# Shaping a nanobody against a phosphohexomutase domain

Our target was a bacterial alpha-D-phosphohexomutase C-terminal domain-containing protein, possibly just one domain of it. The site combined strands bearing charged and hydrophobic side chains, a neighbouring leucine-rich helix, and nearby loops.

Target sequence: MVKLDRRPSQLLNLLFSKVGAHYYDRIDTPFEGDRKSRENRIRSANPQTLGDLKVIQLDETDGFKFSLEDGGWLLIRFSGTEPIIRVYTETMHQDRVLTILEDGLRIAGLK

Starting nanobody: DVQLVESGGGLVQPGGSLRLSCAASESIFSGQTMAWYRQGPGEQRELVAVIFRSGGILYADSVKGRFTISRDNAKNMVYLLMSNLRPEDTAVYYCNRSADEPWGQGTQVTVSS

Modelled complex:
């Protein structure tokens, strides 16, 4: 019978390698025009992909949150007090952060 | 307190160039995504360029190909090199980490013949 020995640091490293790194960024941008019209544009965009990642669902509970196939997301959120749109993403693919954010700005009519 | 100091603005002829500088405290600059915004006469502030913590760069369509954003982490500086300037680039330019943060005084760029 072979005894398996694992040190705490090696177990933590194994866990981290299975979860992967998470890459987050955001951009805040002022916008011109009607907020309601922009919200309708985002709501109706129905993108199949963002940053070439498949969109799994859209949650409108607090802004527009698009869940992505890698477990990441794109969030588009309007400021309550200023004409500002906030676009956030988190993804396991560092090389897709820019593309996801650009796609978010595009569906909001800001790119 | 967050401090953002923009400089390098001035009066320039159409087709000219300017380099704007943004000095920020070390805490606000610590690897954060930084952006340049501008506000023309009677207009709302608009996004001009972004340099992301990943190193990625995004430009507004109106300035793409003419403006270059860069940073020097050793000096805690962000720059905006503006080339081939046009009268419509006339504005007060601001740098910021986020549109929610307090704005600096900005630096005036005036493009006129």
């Amino acid at each position: 019978m072979v005894k398996l020995d694992r040190r705490p640091s090696q177990l933590l490293n194994l866990l981290f390698s299975k979860v992967g790194a998470h890459y987050y960024d955001r951009i805040d941008t002022p916008f011109e025009g009607d907020r309601k019209s922009r919200e309708n544009r985002i709501r109706s965009a129905n993108p199949q992909t963002l940053g070439d990642l498949k969109v799994i669902q859209l949650d409108e509970t607090d802004g527009f949150k698009f869940s992505l196939e890698d477990g990441g997301w794109l969030l588009i959120r309007f400021s309550g007090t200023e004409p500002i749109i906030r676009v956030y993403t988190e993804t396991m693919h560092q090389d897709r952060v820019l593309t996801i954010l650009e796609d978010g700005l595009r569906i909001a009519g800001l790119k | 307190d967050v401090q953002l100091v923009e400089s390098g603005g001035g009066l320039v002829q159409p087709g000219g160039s300017l380099r704007l500088s943004c000095a920020a405290s070390e805490s606000i600059f610590s690897g954060q995504t930084m952006a340049w915004y501008r506000q023309g006469p009677g207009e709302q502030r608009e996004l001009v360029a972004v340099i992301f913590r990943s190193g990625g760069i995004l430009y507004a369509d109106s300035v793409k190909g003419r403006f270059t954003i860069s940073r020097d982490n050793a000096k805690n500086m962000v720059y905006l090199l503006m080339s081939n300037l046009r009268p419509e680039d006339t504005a007060v330019y601001y740098c910021n980490r986020s549109a929610d943060e307090p704005w600096g005084q900005g630096t005036q760029v005036t493009v006129s013949s």

Every structure and binding outcome here came from computational prediction, not from measurement. Residues are numbered sequentially along each chain, without an antibody numbering scheme.

At the start, the binder's CDR2 laid Phe52 and Leu58 against the helix, while its Thr33 and Arg53 engaged the target's Asp25. CDR3 met the target's Asp28, Ile84 and Arg86, and the framework covered target residues Ile27 to Pro30.

## Trial 1: V50I/S54H

The swaps V50I/S54H had an essentially neutral predicted effect, so the starting sequence remained the working design. Ile50 rested on the target's Ile27 just as valine had. Ser54 had grazed the target's Gln94, and histidine added only glancing contact with Tyr23 and Tyr24. Elsewhere the binder gained contacts through Phe52 and Arg53 but lost some through Leu47 and Leu58, perhaps an even exchange.

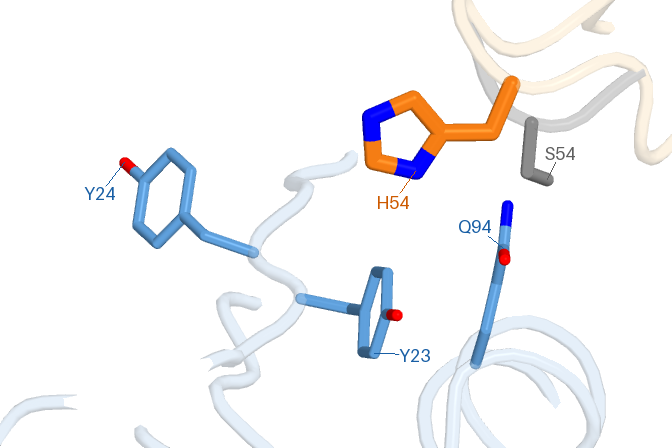
S54H beside target Tyr23, Tyr24 and Gln94, with the old side chain gray, the new one orange and target residues blue. Here and below, any dashes link polar atoms that lie close in one sampled model; the description keeps to bonds found in a majority of the models.

## Trial 2: F52P/L58V

F52P/L58V gave a far poorer predicted binder and was dropped. Phe52 had lain against the target's Asp25, Leu98 and Leu101, and Leu58 against its Leu98, Glu102 and Leu105. The variant could not be placed reliably. Shortening both side chains may have uncovered the helix, and proline may have distorted CDR2.

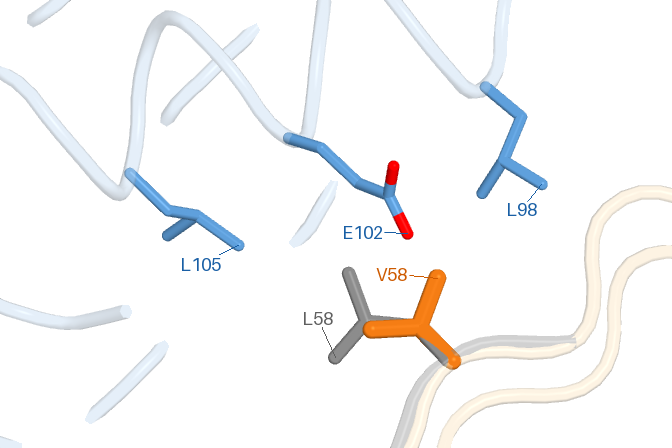
L58V laid onto the earlier design's pose, with target Leu98, Glu102 and Leu105.

## Trial 3: S54V/S98I

For S54V/S98I, the predicted effect was strongly negative. The binder's Ser54 had only brushed the target, but its Ser98 had hydrogen-bonded to the target's Asp28. An isoleucine side chain cannot do that, which might explain why no dependable binding mode emerged, although the valine could also have contributed.

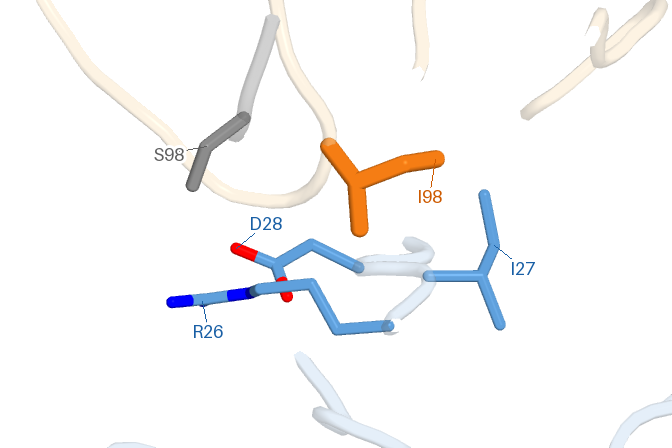
S98I superimposed on the earlier pose, near target Arg26, Ile27 and Asp28.

## Trial 4: S98N/D100E

S98N/D100E made a better predicted binder, which became the working design. Asp100 had formed a salt bridge with the target's Arg86 while sitting near its like-charged Asp28 and Glu82. Glutamate, one carbon longer, kept the bridge, leaned against Arg86 and no longer crowded those acids.

Asn98 exchanged serine's bond to Asp28 for a hydrogen bond from its own backbone to Arg86, while the binder's Arg53 lost its salt bridge to the target's Asp25. Reduced repulsion is a plausible reason for the gain, but neither swap was tested alone.

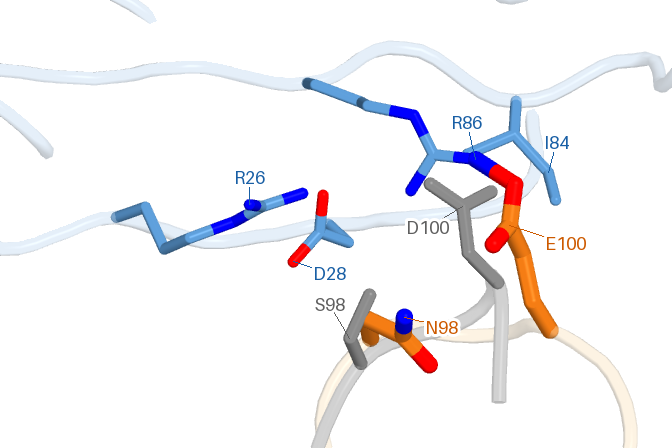
S98N/D100E among target Arg26, Asp28, Ile84 and Arg86.

## Trial 5: A99P

A99P had a negative predicted effect and was not kept. In CDR3, the small Ala99 had nestled against the target's Asp28 and Ile84; with proline, the docking became uncertain. Proline restricts the backbone and removes its amide hydrogen, and either change could have disturbed this close approach.

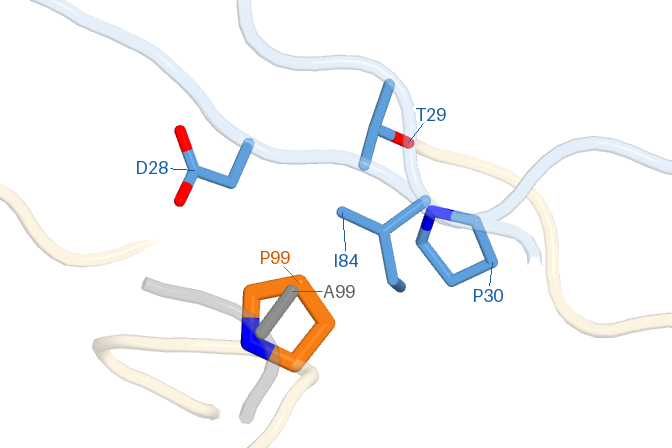
A99P with target Asp28, Thr29, Pro30 and Ile84.

## Trial 6: F52W

With F52W alone, the nanobody was a much poorer predicted binder. Phenylalanine had fitted between Asp25 on the target's strand and Leu98 and Leu101 on its helix. Tryptophan yielded no trustworthy complex, suggesting that its double ring was too bulky for that space.

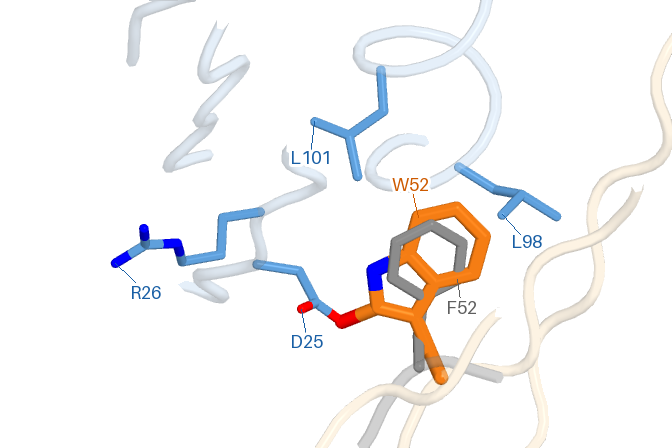
F52W beside target Asp25, Arg26, Leu98 and Leu101.

## Trial 7: V50F/E100D

The predicted effect of V50F/E100D was sharply negative. Val50 had lightly touched the target's Ile27, and Glu100 had paired with its Arg86; the variant's contacts were unresolved. Phenylalanine may have crowded the strand, while returning to aspartate may have restored the repulsion seen at the start.

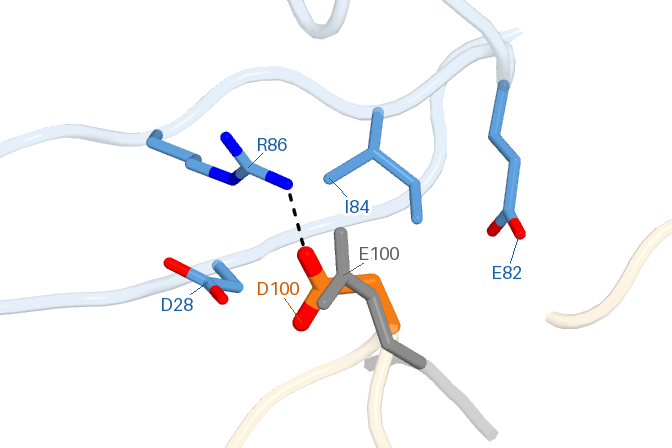
E100D with target Asp28, Glu82, Ile84 and Arg86.

## Trial 8: T33R/R53H

T33R/R53H produced a poorer predicted binder. Thr33, in CDR1, had hydrogen-bonded to the target's Asp25, and Arg53 to the backbone of its Tyr24. Arginine near an aspartate sounds attractive, yet no clear pose emerged. Perhaps it was too long to replace threonine, or histidine too short to reach Tyr24.

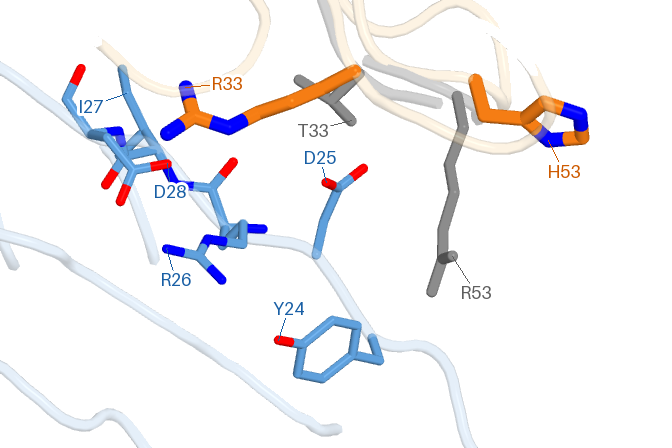
T33R/R53H laid onto the earlier pose, along target residues Tyr24 to Asp28.

## Trial 9: R53Y/R97V

R53Y/R97V had a large negative predicted effect. Arg53 had bonded to the backbone of the target's Tyr24, while Arg97 in CDR3 had skimmed its Asp28. The variant found no convincing placement, possibly because it had shed positive charge beside a strand carrying Asp25 and Asp28.

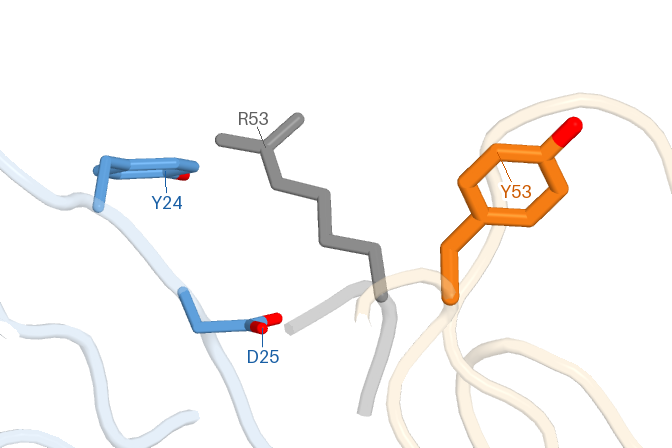
R53Y next to target Tyr24 and Asp25.

## Trial 10: T33Y

The single swap T33Y left a poorer predicted binder. Threonine's hydrogen bond to the target's Asp25 gave way to an uncertain interface. Tyrosine also carries a hydroxyl, but much farther from the backbone, so reach probably mattered as well as chemistry.

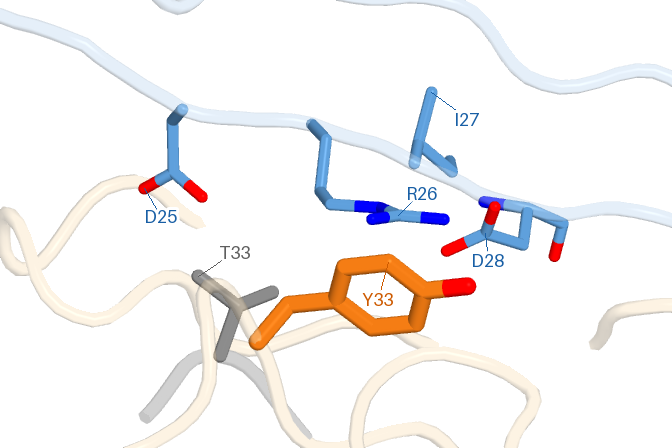
T33Y superimposed on the earlier pose, along target residues Asp25 to Asp28.

## Trial 11: T33A/N98Q

T33A/N98Q was a far poorer predicted binder. Alanine removed the hydroxyl that had bonded to the target's Asp25, and glutamine lengthened the residue whose backbone had met its Arg86. Either could have mattered, and the modelled complex was too doubtful to tell.

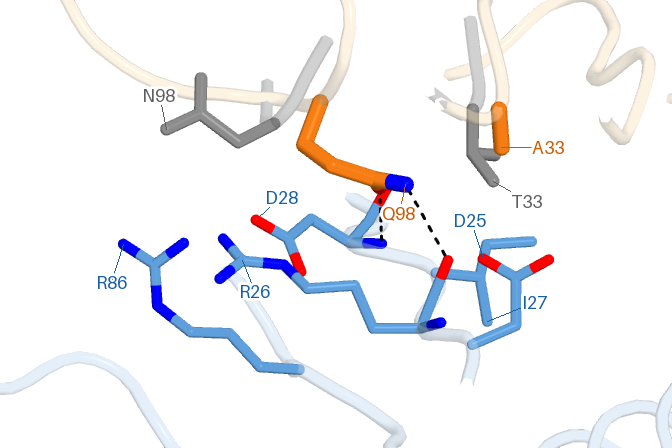
T33A/N98Q with target Asp25, Arg26, Asp28 and Arg86.

## Trial 12: L58I/E100R

With L58I/E100R, the predicted effect was heavily negative. Leu58 had lain along the target's helix and Glu100 had paired with its Arg86, but the new contacts could not be established. Reversing the charge likely set arginine against arginine, while isoleucine, branching nearer the backbone, may have fitted the helix less well.

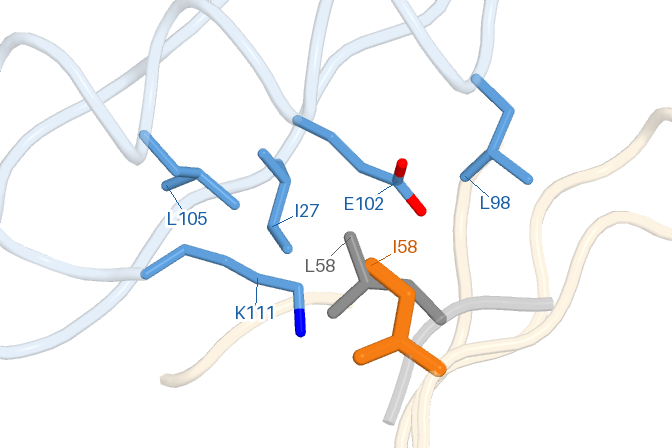
L58I near target Ile27, Leu98, Glu102, Leu105 and Lys111.

## Trial 13: F52H/N98L

F52H/N98L resulted in a much poorer predicted binder. Phe52 had touched the target's Leu98 and Leu101, and Asn98 had adjoined its Arg86. No reliable pose remained, conceivably because the swaps put a polar ring beside leucines and a greasy side chain beside charges.

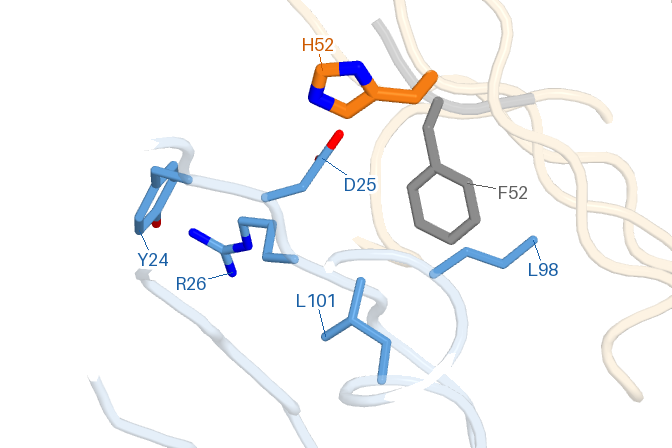
F52H laid onto the earlier pose, with target Tyr24, Asp25, Leu98 and Leu101.

## Trial 14: N98E

On its own, N98E had a negative predicted effect. Asn98 had bonded to the target's Arg86 through its backbone, which glutamate could in principle also do, yet the placement became unclear. The extra length, or a negative charge near the target's Asp28, may have unsettled CDR3.

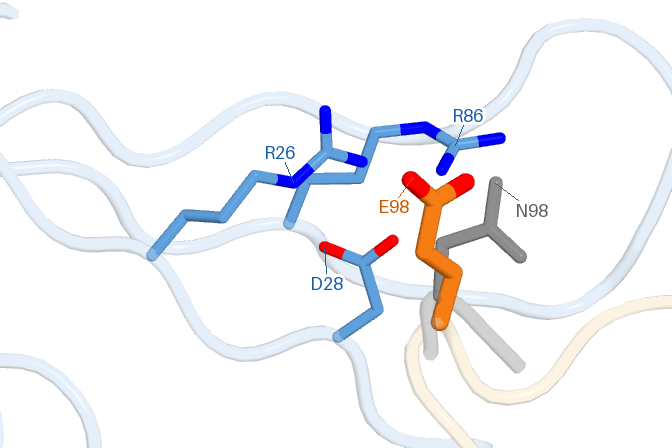
N98E among target Arg26, Asp28 and Arg86.

## Trial 15: L58K/N98R

L58K/N98R gave a far poorer predicted binder. Leu58 had covered the target's Leu98, Glu102 and Leu105, and Asn98 had bonded to its Arg86. Without a credible new complex, we can only infer that lysine suited the leucines badly, or that arginine was repelled by the target's Arg26 and Arg86.

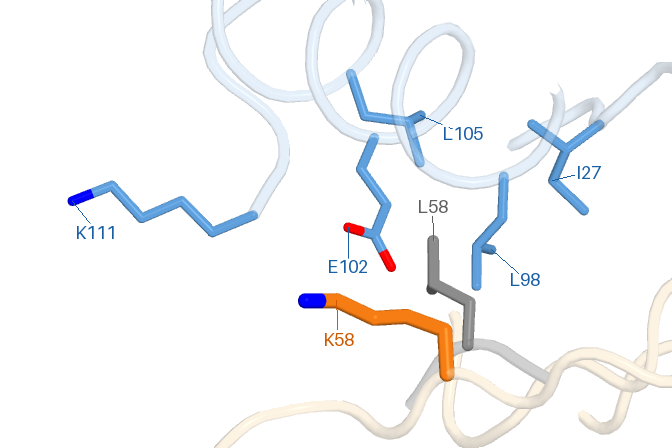
L58K beside target Ile27, Leu98, Glu102, Leu105 and Lys111.

## Trial 16: F52Y/N98Q

The predicted effect of F52Y/N98Q was strongly negative, so the working design still carried only S98N/D100E. Tyrosine added a hydroxyl to the ring that had faced the target's Leu98 and Leu101, and glutamine added length near its Arg86. The pose was indeterminate, and either enlargement might have been responsible.

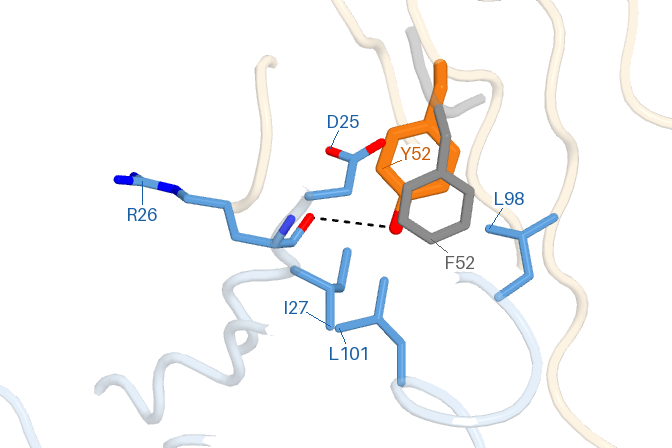
F52Y with target Asp25, Ile27, Leu98 and Leu101.

## Trial 17: S54N/I57R

S54N/I57R had a large positive predicted effect, and both CDR2 swaps joined the working design. Their own contacts did little to explain it. Ser54 had grazed the target's Asp25 and Gln94, whereas Asn54 grazed only Gln94; Arg57, like isoleucine before it, scarcely reached the target's Leu98.

Elsewhere, the binder's Arg53 regained its salt bridge to Asp25, and its Asn98 settled against the target's Arg26. The pair may therefore have acted indirectly, by adjusting how the loops sat.

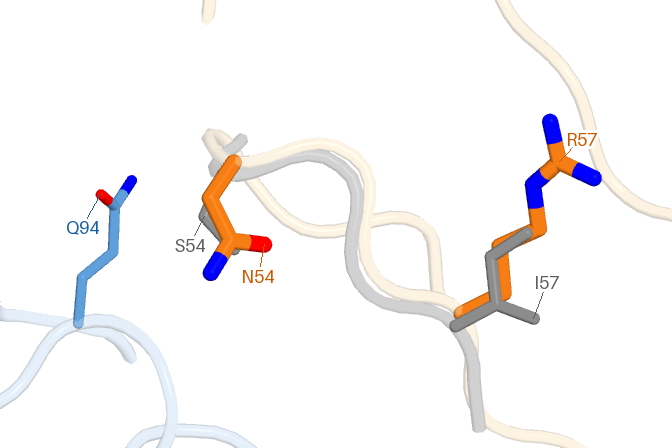
S54N/I57R with target Gln94.

## Trial 18: L58S/N98T

L58S/N98T made a much poorer predicted binder and was set aside. Leu58 had been resting on the target's Leu98, Glu102 and Lys111, while Asn98 had hydrogen-bonded to its Arg26 and Arg86. The variant could not be docked with confidence. Serine probably offered too little hydrophobic surface, and threonine may have failed to reach Arg26.

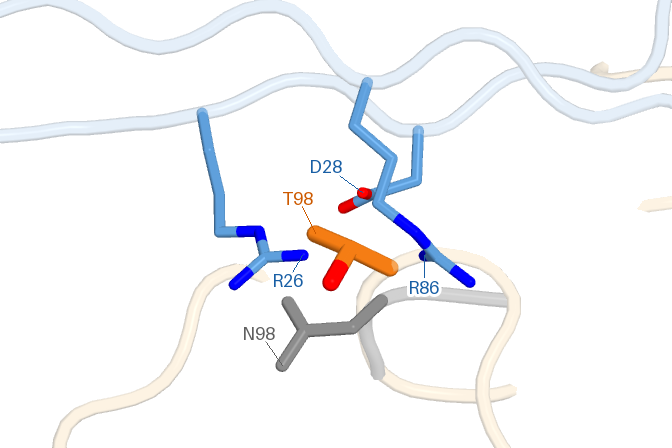
N98T superimposed on the earlier pose, near target Arg26, Asp28 and Arg86.

## Trial 19: F52L

F52L yielded a far better predicted binder and was carried forward. Leucine touched the same target residues as phenylalanine had: Asp25, Ile27, Leu98 and Leu101. Around it, however, the binder's Val50 closed onto Ile27, its Arg53 pressed against Asp25, and its Asn54 gained a hydrogen bond to the backbone of the target's Gln94. The binder's Leu58 lost contact with the target's Lys111.

A smaller, still hydrophobic side chain seemingly let CDR2 sit more snugly, a reading consistent with the large loss for tryptophan.

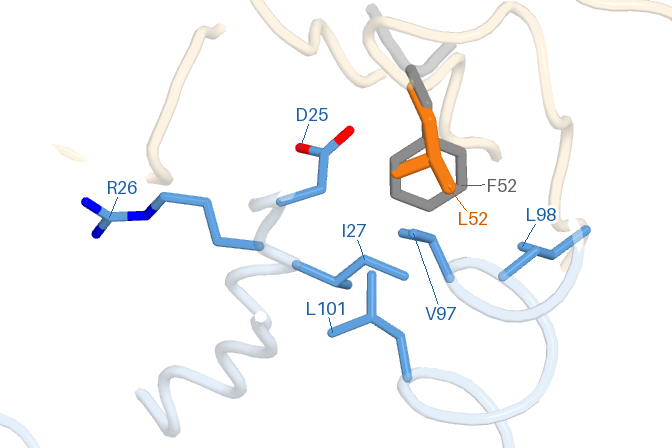
F52L among target Asp25, Ile27, Val97, Leu98 and Leu101.

## The final design and what this target wants

The best design came from trial 19 and carried F52L/S54N/I57R/S98N/D100E. It was a far better predicted binder than the start, with a confidently modelled interface.

Final sequence: DVQLVESGGGLVQPGGSLRLSCAASESIFSGQTMAWYRQGPGEQRELVAVILRNGGRLYADSVKGRFTISRDNAKNMVYLLMSNLRPEDTAVYYCNRNAEEPWGQGTQVTVSS

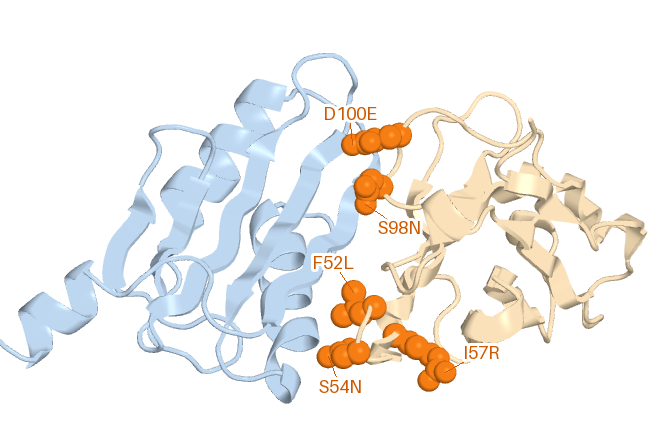
The whole final complex, with the target pale blue, the binder pale orange and side chains that differ from the start as orange spheres.

Against the target's helix and Ile27, the predictions favored moderately sized hydrophobic side chains. The clearest evidence was for leucine at binder position 52, supported in the model by Val50 and Leu58. Nearby, the binder's Asn54 and Arg57 were favored as a pair.

Along the strands, they favored polar groups with suitable reach: the binder's short Thr33 and its Arg53 at the target's Asp25, and its Asn98 and Glu100 at the target's Arg26 and Arg86, with a small Ala99 between them. In the framework, Tyr37 bonded to the backbone of the target's Asp28 and Asp61 paired with its Lys111, though neither was varied.

Single swaps argued against tryptophan at binder position 52, tyrosine at 33, glutamate at 98 and proline at 99. Less directly, paired swaps cautioned against polar residues at 52 or 58, bulk at 50, losing Arg53 and a positive charge at 100. Overall, the predictions favored compact hydrophobic contact with the helix, and an acid long enough to meet the target's Arg86 while staying clear of its acidic neighbours.